# Side-chain replacements in a minibinder against a sigma-70 family protein

The target is a sigma-70 family RNA polymerase sigma factor from Flavobacteriaceae, or possibly one domain of it. The site is mostly helical, with aromatic side chains bordered by charged and polar ones.

Target sequence: MNQKPHADHIYIEALLKNDSRVLSQLYEKFSHKIVTYVRNNNGNADDAQDIIQETLVTIYHQAKEKNFVLTCPFDAYFYLLCKRRWLNELKKRGTNRVTILEDEASIKDEHEQQVEETEIFEQQNQLFESKFKELGAKCQELLKATFKIKSMEEVAEFLGVTYGYARKKKSQCMGKLTQLVKDSNEFQQLKRY

Starting binder, 63 residues: MEELEREIRELLEQIAEYSPEDERLYMNIFMYLKIFGEEGMEERFRRLIRHMRRFLEWLRRNQ

This is the structural model for those sequences.
């Protein structure tokens, strides 16, 4: 009886199938509560949208694990994960008040480690994307090429520039990116992961 | 270490066939770890590979 799936497990199945109609319904149905919470806790509507999208990715990865069964209403589960993610974001922004972790203790089950790993990856992605976008388009193109292609000679050839230019530009772009990331509050909290 | 990076690049190519947006997400994480990772980089790359493999299997099943 305690292991019986909740009727809302259909939303988990829709998420696994990447059903855009149900995903849109989930967003429309549950987003207002998250937007209200985030706005009341030092955030804005864009922050709430990011949290919602990131949390759906988290639930999706949890659902891919074997034996994940939703045993409570989806909105309660979704809201709790969104709250946890926003509180972690506030901690990274240097807001020192961490007062709501007690509610999250009730979800410490078999998936907690996977949730934490997924959240760390997403935070690393967000920090990198944010600072990477501050670089010019040529820096972005160059740096992406250097990580996909093994040799700088091939990178230069791919981009249609000289080898010397590619090497010099990479150094300049990397230096700027490194400064932007290392100077951020988010990096100080993420560097140990 | 070079072996792990090669595997990540191969996974990126495979994910890109299904979802360029998700390839960008994992590419960002890869670049972050390579540039800013200091201790335990091998473990961090293995963790990333595990997540990417799991996600790629999901993509293939849900075509």
């Amino acid at each position: 009886m305690n292991q019986k799936p909740h009727a809302d497990h259909i939303y988990i199945e829709a998420l696994l199938k990447n059903d855009s109609r149900v995903l849109s319904q989930l967003y429309e149905k549950f987003s207002h509560k998250i937007v209200t919470y985030v706005r009341n806790n030092n955030g804005n509507a864009d922050d709430a949208q990011d949290i919602i999208q990131e949390t759906l990715v988290t639930i999706y990865h949890q659902a891919k694990e074997k034996n994940f069964v939703l045993t409570c209403p989806f909105d309660a589960y979704f809201y709790l994960l969104c709250k946890r993610r926003w509180l972690n974001e506030l901690k990274k922004r240097g807001t020192n008040r961490v007062t709501i972790l007690e509610d999250e203790a009730s979800i410490k089950d078999e998936h907690e480690q996977q949730v934490e790993e997924t959240e760390i990856f997403e935070q690393q992605n967000q920090l990198f994307e944010s600072k990477f976008k501050e670089l010019g388009a040529k820096c972005q193109e160059l740096l992406k090429a250097t990580f996909k292609i093994k040799s700088m000679e091939e990178v230069a050839e791919f981009l249609g520039v000289t080898y010397g230019y590619a090497r010099k530009k990479k150094s300049q772009c990397m230096g700027k990116l490194t400064q932007l990331v290392k100077d951020s509050n988010e990096f100080q909290q993420l560097k140990r992961y | 270490m070079e072996e792990l990076e090669r595997e990540i690049r191969e996974l990126l190519e495979q994910i890109a066939e299904y979802s360029p947006e998700d390839e960008r997400l994992y590419m960002n994480i890869f670049m972050y770890l390579k540039i800013f990772g200091e201790e335990g980089m091998e473990e961090r790359f293995r963790r990333l590979i595990r997540h990417m493999r799991r996600f790629l299997e999901w993509l293939r099943r849900n075509q």

The binder's second helix initially lies against target F121, F128, F147 and F187, while its third reaches target E117, F121 and Y193. All structures and binding changes here are computed predictions, not measurements. Each variant is built on and compared with the best design so far, called the template.

## H51->R and N62->L

In the binder's third helix, H51 rests on target F121, while N62 has no steady partner on the target. Does pairing H51->R with N62->L improve predicted binding, or is it a liability?

It is a serious liability. R51 still meets target F121, but the binder shifts, bringing its L25 and Y26 onto that ring too. A long, charged arginine may fit here less well than histidine, though the two replacements cannot be judged separately.

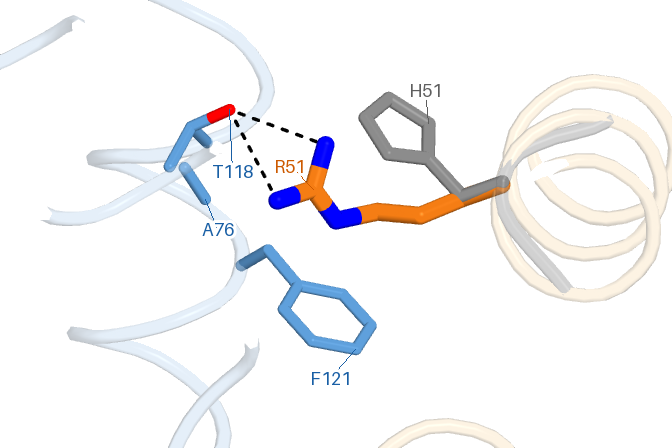
H51->R near target T118 and F121, with the old binder overlaid on the new pose, the old side chain gray, the new orange and target residues blue. The close-ups each come from a single predicted structure, whose polar contacts are dashed; only those that persist from model to model count as bonds in the text.

## M27->Q

M27, in the binder's second helix, lies against target F147 and K148. Is M27->Q bad news for binding?

No, predicted binding is about the same, and the template keeps methionine. The pose shifts and Q27 only grazes those two residues, suggesting that close packing here contributes little.

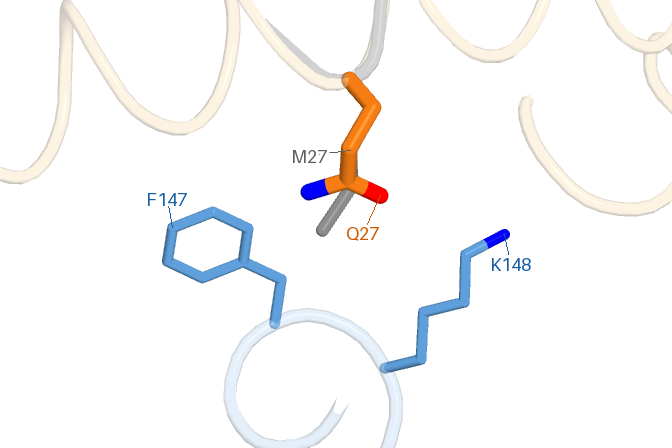
M27->Q beside target F147 and K148, with the old binder overlaid on the new pose.

## N28->L and L59->S

Binder N28, in the second helix, hydrogen-bonds to target N125 and E129 and touches F128. The third helix's L59 has no consistent target contact. Would a variant with N28->L and L59->S be expected to bind better or worse than the template?

Much worse, and the binder can no longer be placed reliably. Leucine cannot form asparagine's side-chain hydrogen bonds, a plausible cause, although serine at 59 might also weaken the binder's helix.

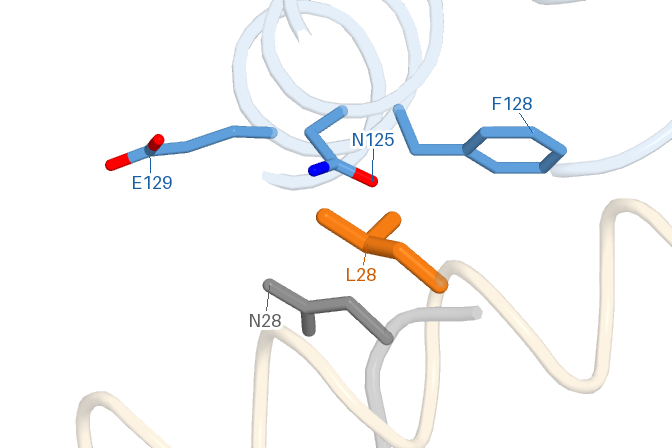
N28->L with target N125, F128 and E129.

## H51->W

Good or bad for predicted binding: H51->W, which enlarges the binder ring that meets target F121?

Very bad. W51 keeps that contact, but the pose moves. Binder L48 leaves target F121, and the salt bridge to target E117 passes from binder R50 to R47. The bulky indole probably disturbs the fit of the third helix.

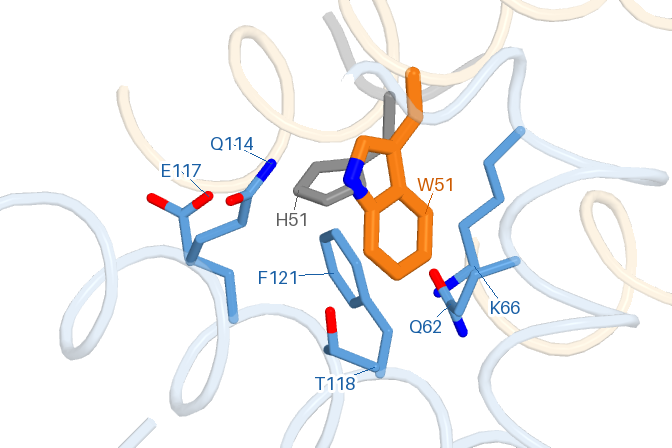
H51->W with target Q114, E117, T118 and F121.

## M31->Q and W58->M

The binder's second-helix M31 sits against target F128 and F147, whereas its third-helix W58 makes no lasting target contact. What happens when the binder carries M31->Q and W58->M?

Predicted binding improves, and this variant becomes the template. Q31 touches the same two rings in a shifted pose, and M58 also lacks a steady partner. The contacts do not explain the gain or show which replacement supplies it.

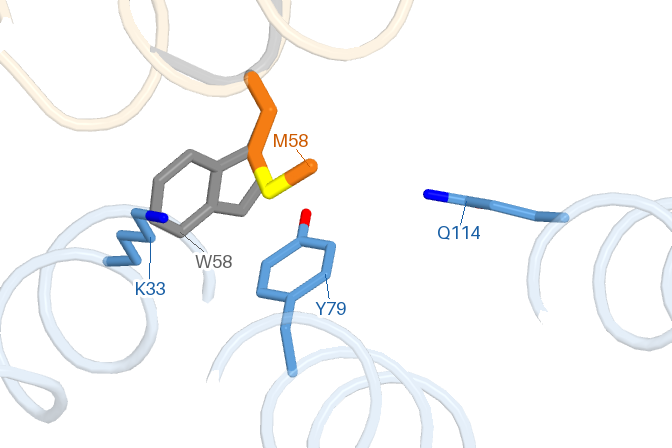
W58->M with target K33, Y79 and Q114, the old binder superimposed on the new pose.

## N28->V

Binder N28 still hydrogen-bonds to target N125 and E129, beside F128. Could N28->V boost affinity?

No, predicted binding falls sharply, and no dependable pose emerges. This single replacement shows that position 28 matters in its own right. Valine, like leucine, has no polar group to offer those partners, so loss of the amide is the likely common problem.

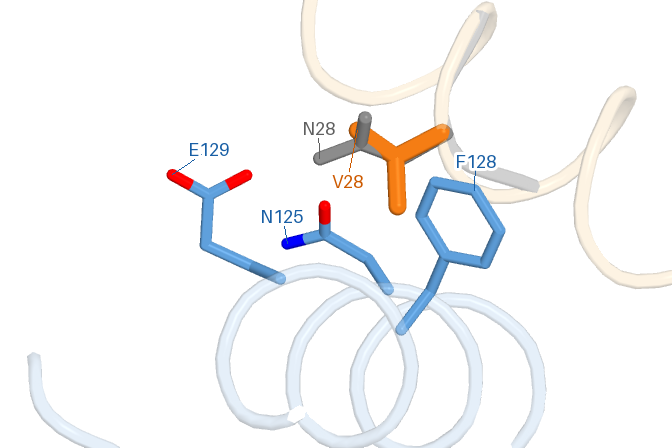
N28->V near target N125, F128 and E129, with the variant placed on the earlier pose.

## Y32->Q

Y32, in the binder's second helix, nestles against target Q124, F128 and F187. Does Y32->Q improve binding, or is it a liability?

It is a predicted liability, so tyrosine stays. Q32 hydrogen-bonds to the backbone of target Q124 and F128 and touches L127, F128 and V181, but no longer reaches F187. Binder R44 also loses its hydrogen bond to target Y193. The new bonds apparently cannot make up for a broad ring among aromatic neighbours.

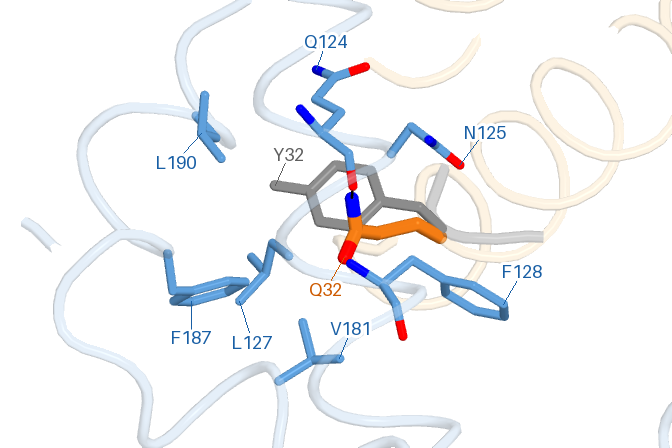
Y32->Q among target Q124, L127, F128, V181 and F187.

## I29->F and F36->I

Along the template's second helix, I29 touches target F121 and N125, and F36 touches target F187. Are I29->F and F36->I bad news together?

Yes, modelled binding suffers greatly. F29 meets target F121 and Q124, and I36 keeps target F187. However, the binder shifts, its N28 loses the hydrogen bond to target N125, and its L48 leaves target F121. Crowding by the larger residue at 29 is one possible cause, but neither replacement is tested alone.

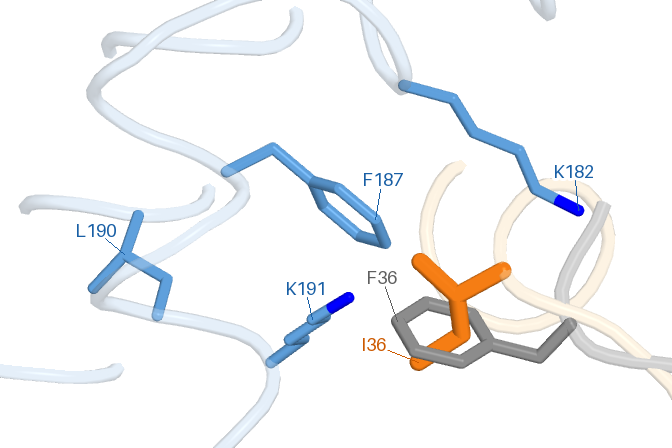
F36->I with target K182, F187, L190 and K191.

## Y32->E

Y32->E puts an acid where the binder's tyrosine contacts target Q124, F128 and F187. For someone deciding whether to order it, is this variant better or worse than the template?

It is predicted to bind far worse. In a shifted pose, E32 retains target Q124 and F128 but loses F187. Like glutamine, glutamate gives up the ring, and it probably pays an extra cost for bringing charge into a largely nonpolar patch.

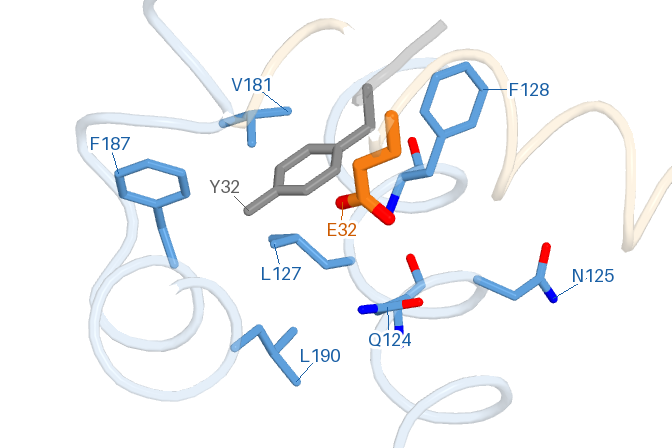
Y32->E among target Q124, L127, F128 and F187.

## L48->E and R54->V

On the binder's third helix, L48 leans on target F121, and R54 lies against target Q114 and hydrogen-bonds to it. Good or bad for binding: L48->E with R54->V?

Very bad in the prediction, which yields no trustworthy arrangement of the complex. One replacement puts charge where a hydrophobic contact was, and the other removes a hydrogen-bond donor. Either or both could be responsible.

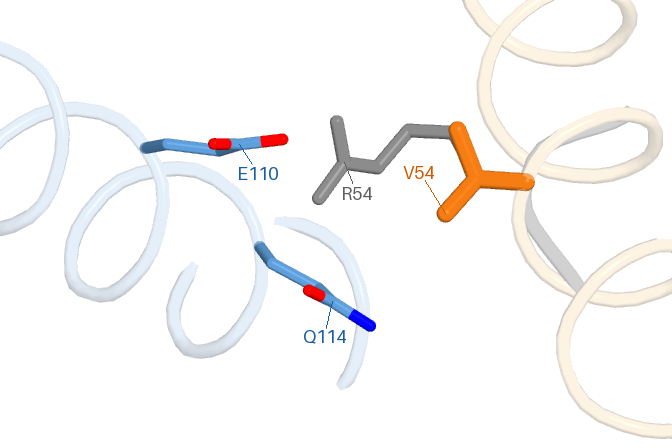
R54->V near target E110 and Q114, with the variant placed on the earlier pose.

## E23->D

E23, early in the binder's second helix, forms a salt bridge with target K148. What happens to binding with E23->D?

It is expected to stay level, and the template is unchanged. The pose adjusts and the shorter D23 keeps the bridge, suggesting that side-chain length matters little here while the charges can still pair.

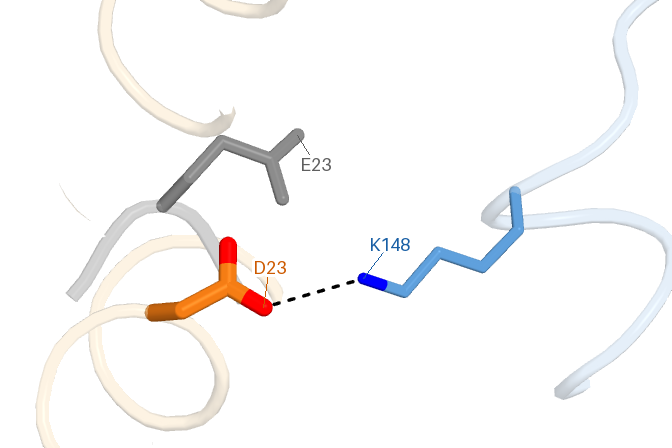
E23->D beside target K148.

## M27->Y and Q31->I

Binder M27 and Q31 both touch target F147, and Q31 also meets target F128. Could M27->Y with Q31->I strengthen binding?

No, computed binding drops steeply. Both new side chains keep those partners, but the binder moves. Its first-helix R9 loses a hydrogen bond to the backbone of target F147, and its E23 loses the bridge to target K148. Tyrosine's bulk or isoleucine's branching may push these polar pairs apart.

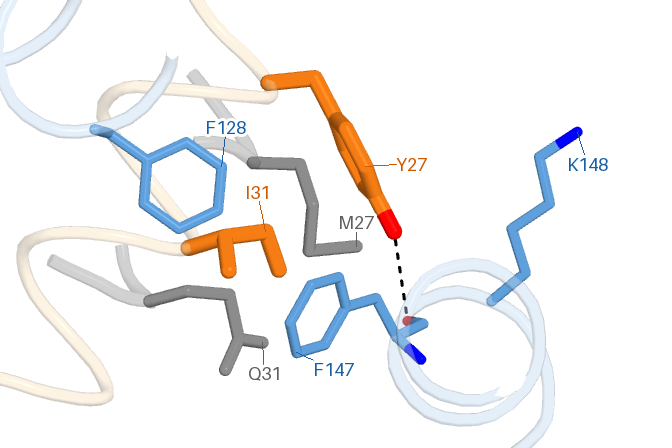
Q31->I and M27->Y with target F128, F147 and K148.

## L25->F and H51->R

The binder's second-helix L25 contacts target N125, while its H51 rests on target T118 and F121. Do L25->F and H51->R help binding, or are they a liability?

They are a major predicted liability. The binder adopts a different pose, with F25 against target V57 and Y60, a backbone hydrogen bond linking it to target N18, and R51 against target V57. The larger side chains may fit the original site poorly. H51->R again has a companion replacement, so its share is uncertain.

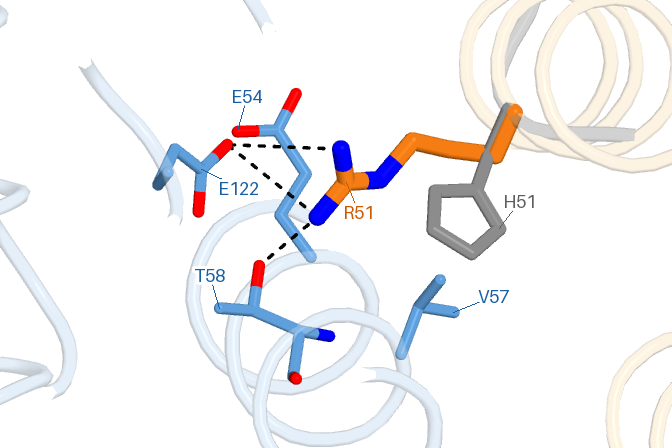
H51->R with target E54, V57, T58 and E122, the old binder superimposed on the new pose.

## L25->K

Is it bad news for binding to make L25->K, trading the binder leucine that touches target N125 for a positive side chain?

No, it is good news: predicted binding rises, and K25 joins the template. Lysine keeps the contact with target N125 and adds a salt bridge to target E122, though the pose shifts and binder R44 loses its hydrogen bond to target Y193. Lysine's carbon chain probably stands in for leucine while its tip complements the nearby acid.

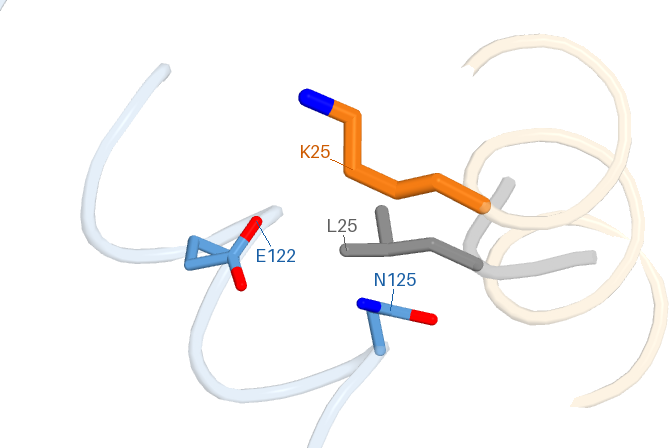
L25->K beside target E122 and N125.

## F36->Q

F36, at the far end of the binder's second helix, now lies against target F187 and K191. Should the F36->Q variant be expected to bind better or worse?

Better, and it becomes the template. Q36 still touches target F187 and hydrogen-bonds to the backbone of target K191, while binder I35 gains contacts with target M174 and L177. This spot seems to suit a side chain that can both pack and donate a hydrogen bond.

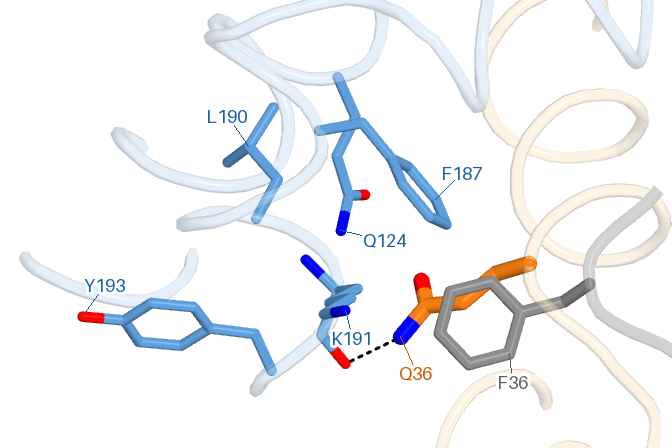
F36->Q with target F187, L190, K191 and Y193.

## I35->V and E43->D

The binder's second-helix I35 sits among target F128, M174, L177, T178, V181 and K182, and its third-helix E43 touches target K4. Good or bad for binding: I35->V with E43->D?

Neither, as predicted binding is about the same, and the template stands. The smaller V35 keeps only target T178 and V181, while D43 adds a salt bridge to target K4. Lost packing and a new charge pair may offset each other, or both may matter little.

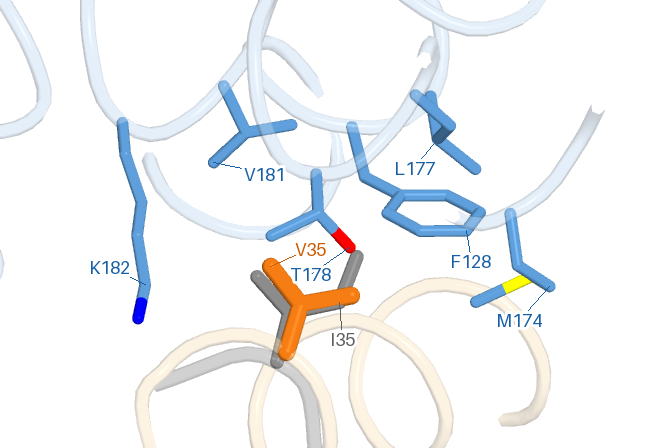
I35->V among target F128, M174, L177, T178, V181 and K182.

## What does this target want from a binder?

The best design in the series carries L25->K, M31->Q, F36->Q and W58->M. It is predicted to bind far better than the starting binder, and its interface is modelled with confidence.

Best design: MEELEREIRELLEQIAEYSPEDERKYMNIFQYLKIQGEEGMEERFRRLIRHMRRFLEMLRRNQ

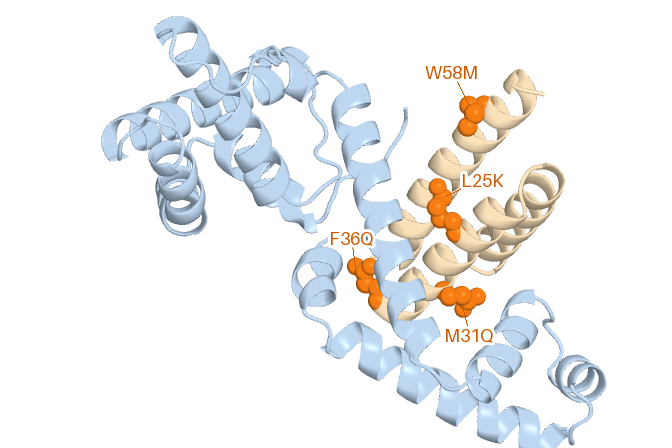
The whole complex, with the target pale blue, the binder pale orange and side chains that differ from the start as orange spheres.

The predictions favor a second helix anchored by an amide at binder position 28, bonding to target N125 and E129, and an aromatic ring at 32, against target F128 and F187. Binder I29, L48 and H51 cover target F121, and I35 fills the patch around target V181, although among these only H51 is replaced on its own.

Around these anchors, the predictions favor polar side chains that can also pack. Glutamine at 36 reaches the target backbone. Lysine at 25 can pair with target E122, though that bridge is absent from the best design's model. Glutamine at 31 is supported only together with M58. There is some latitude at 23, where either acid serves, and at 27, which accepts glutamine.

The predictions argue against a nonpolar residue at 28, trading the ring at 32 for an amide or especially an acid, and tryptophan at 51. Paired replacements suggest, less firmly, avoiding arginine at 51, an acid at 48, and aromatic bulk at 25, 27 or 29.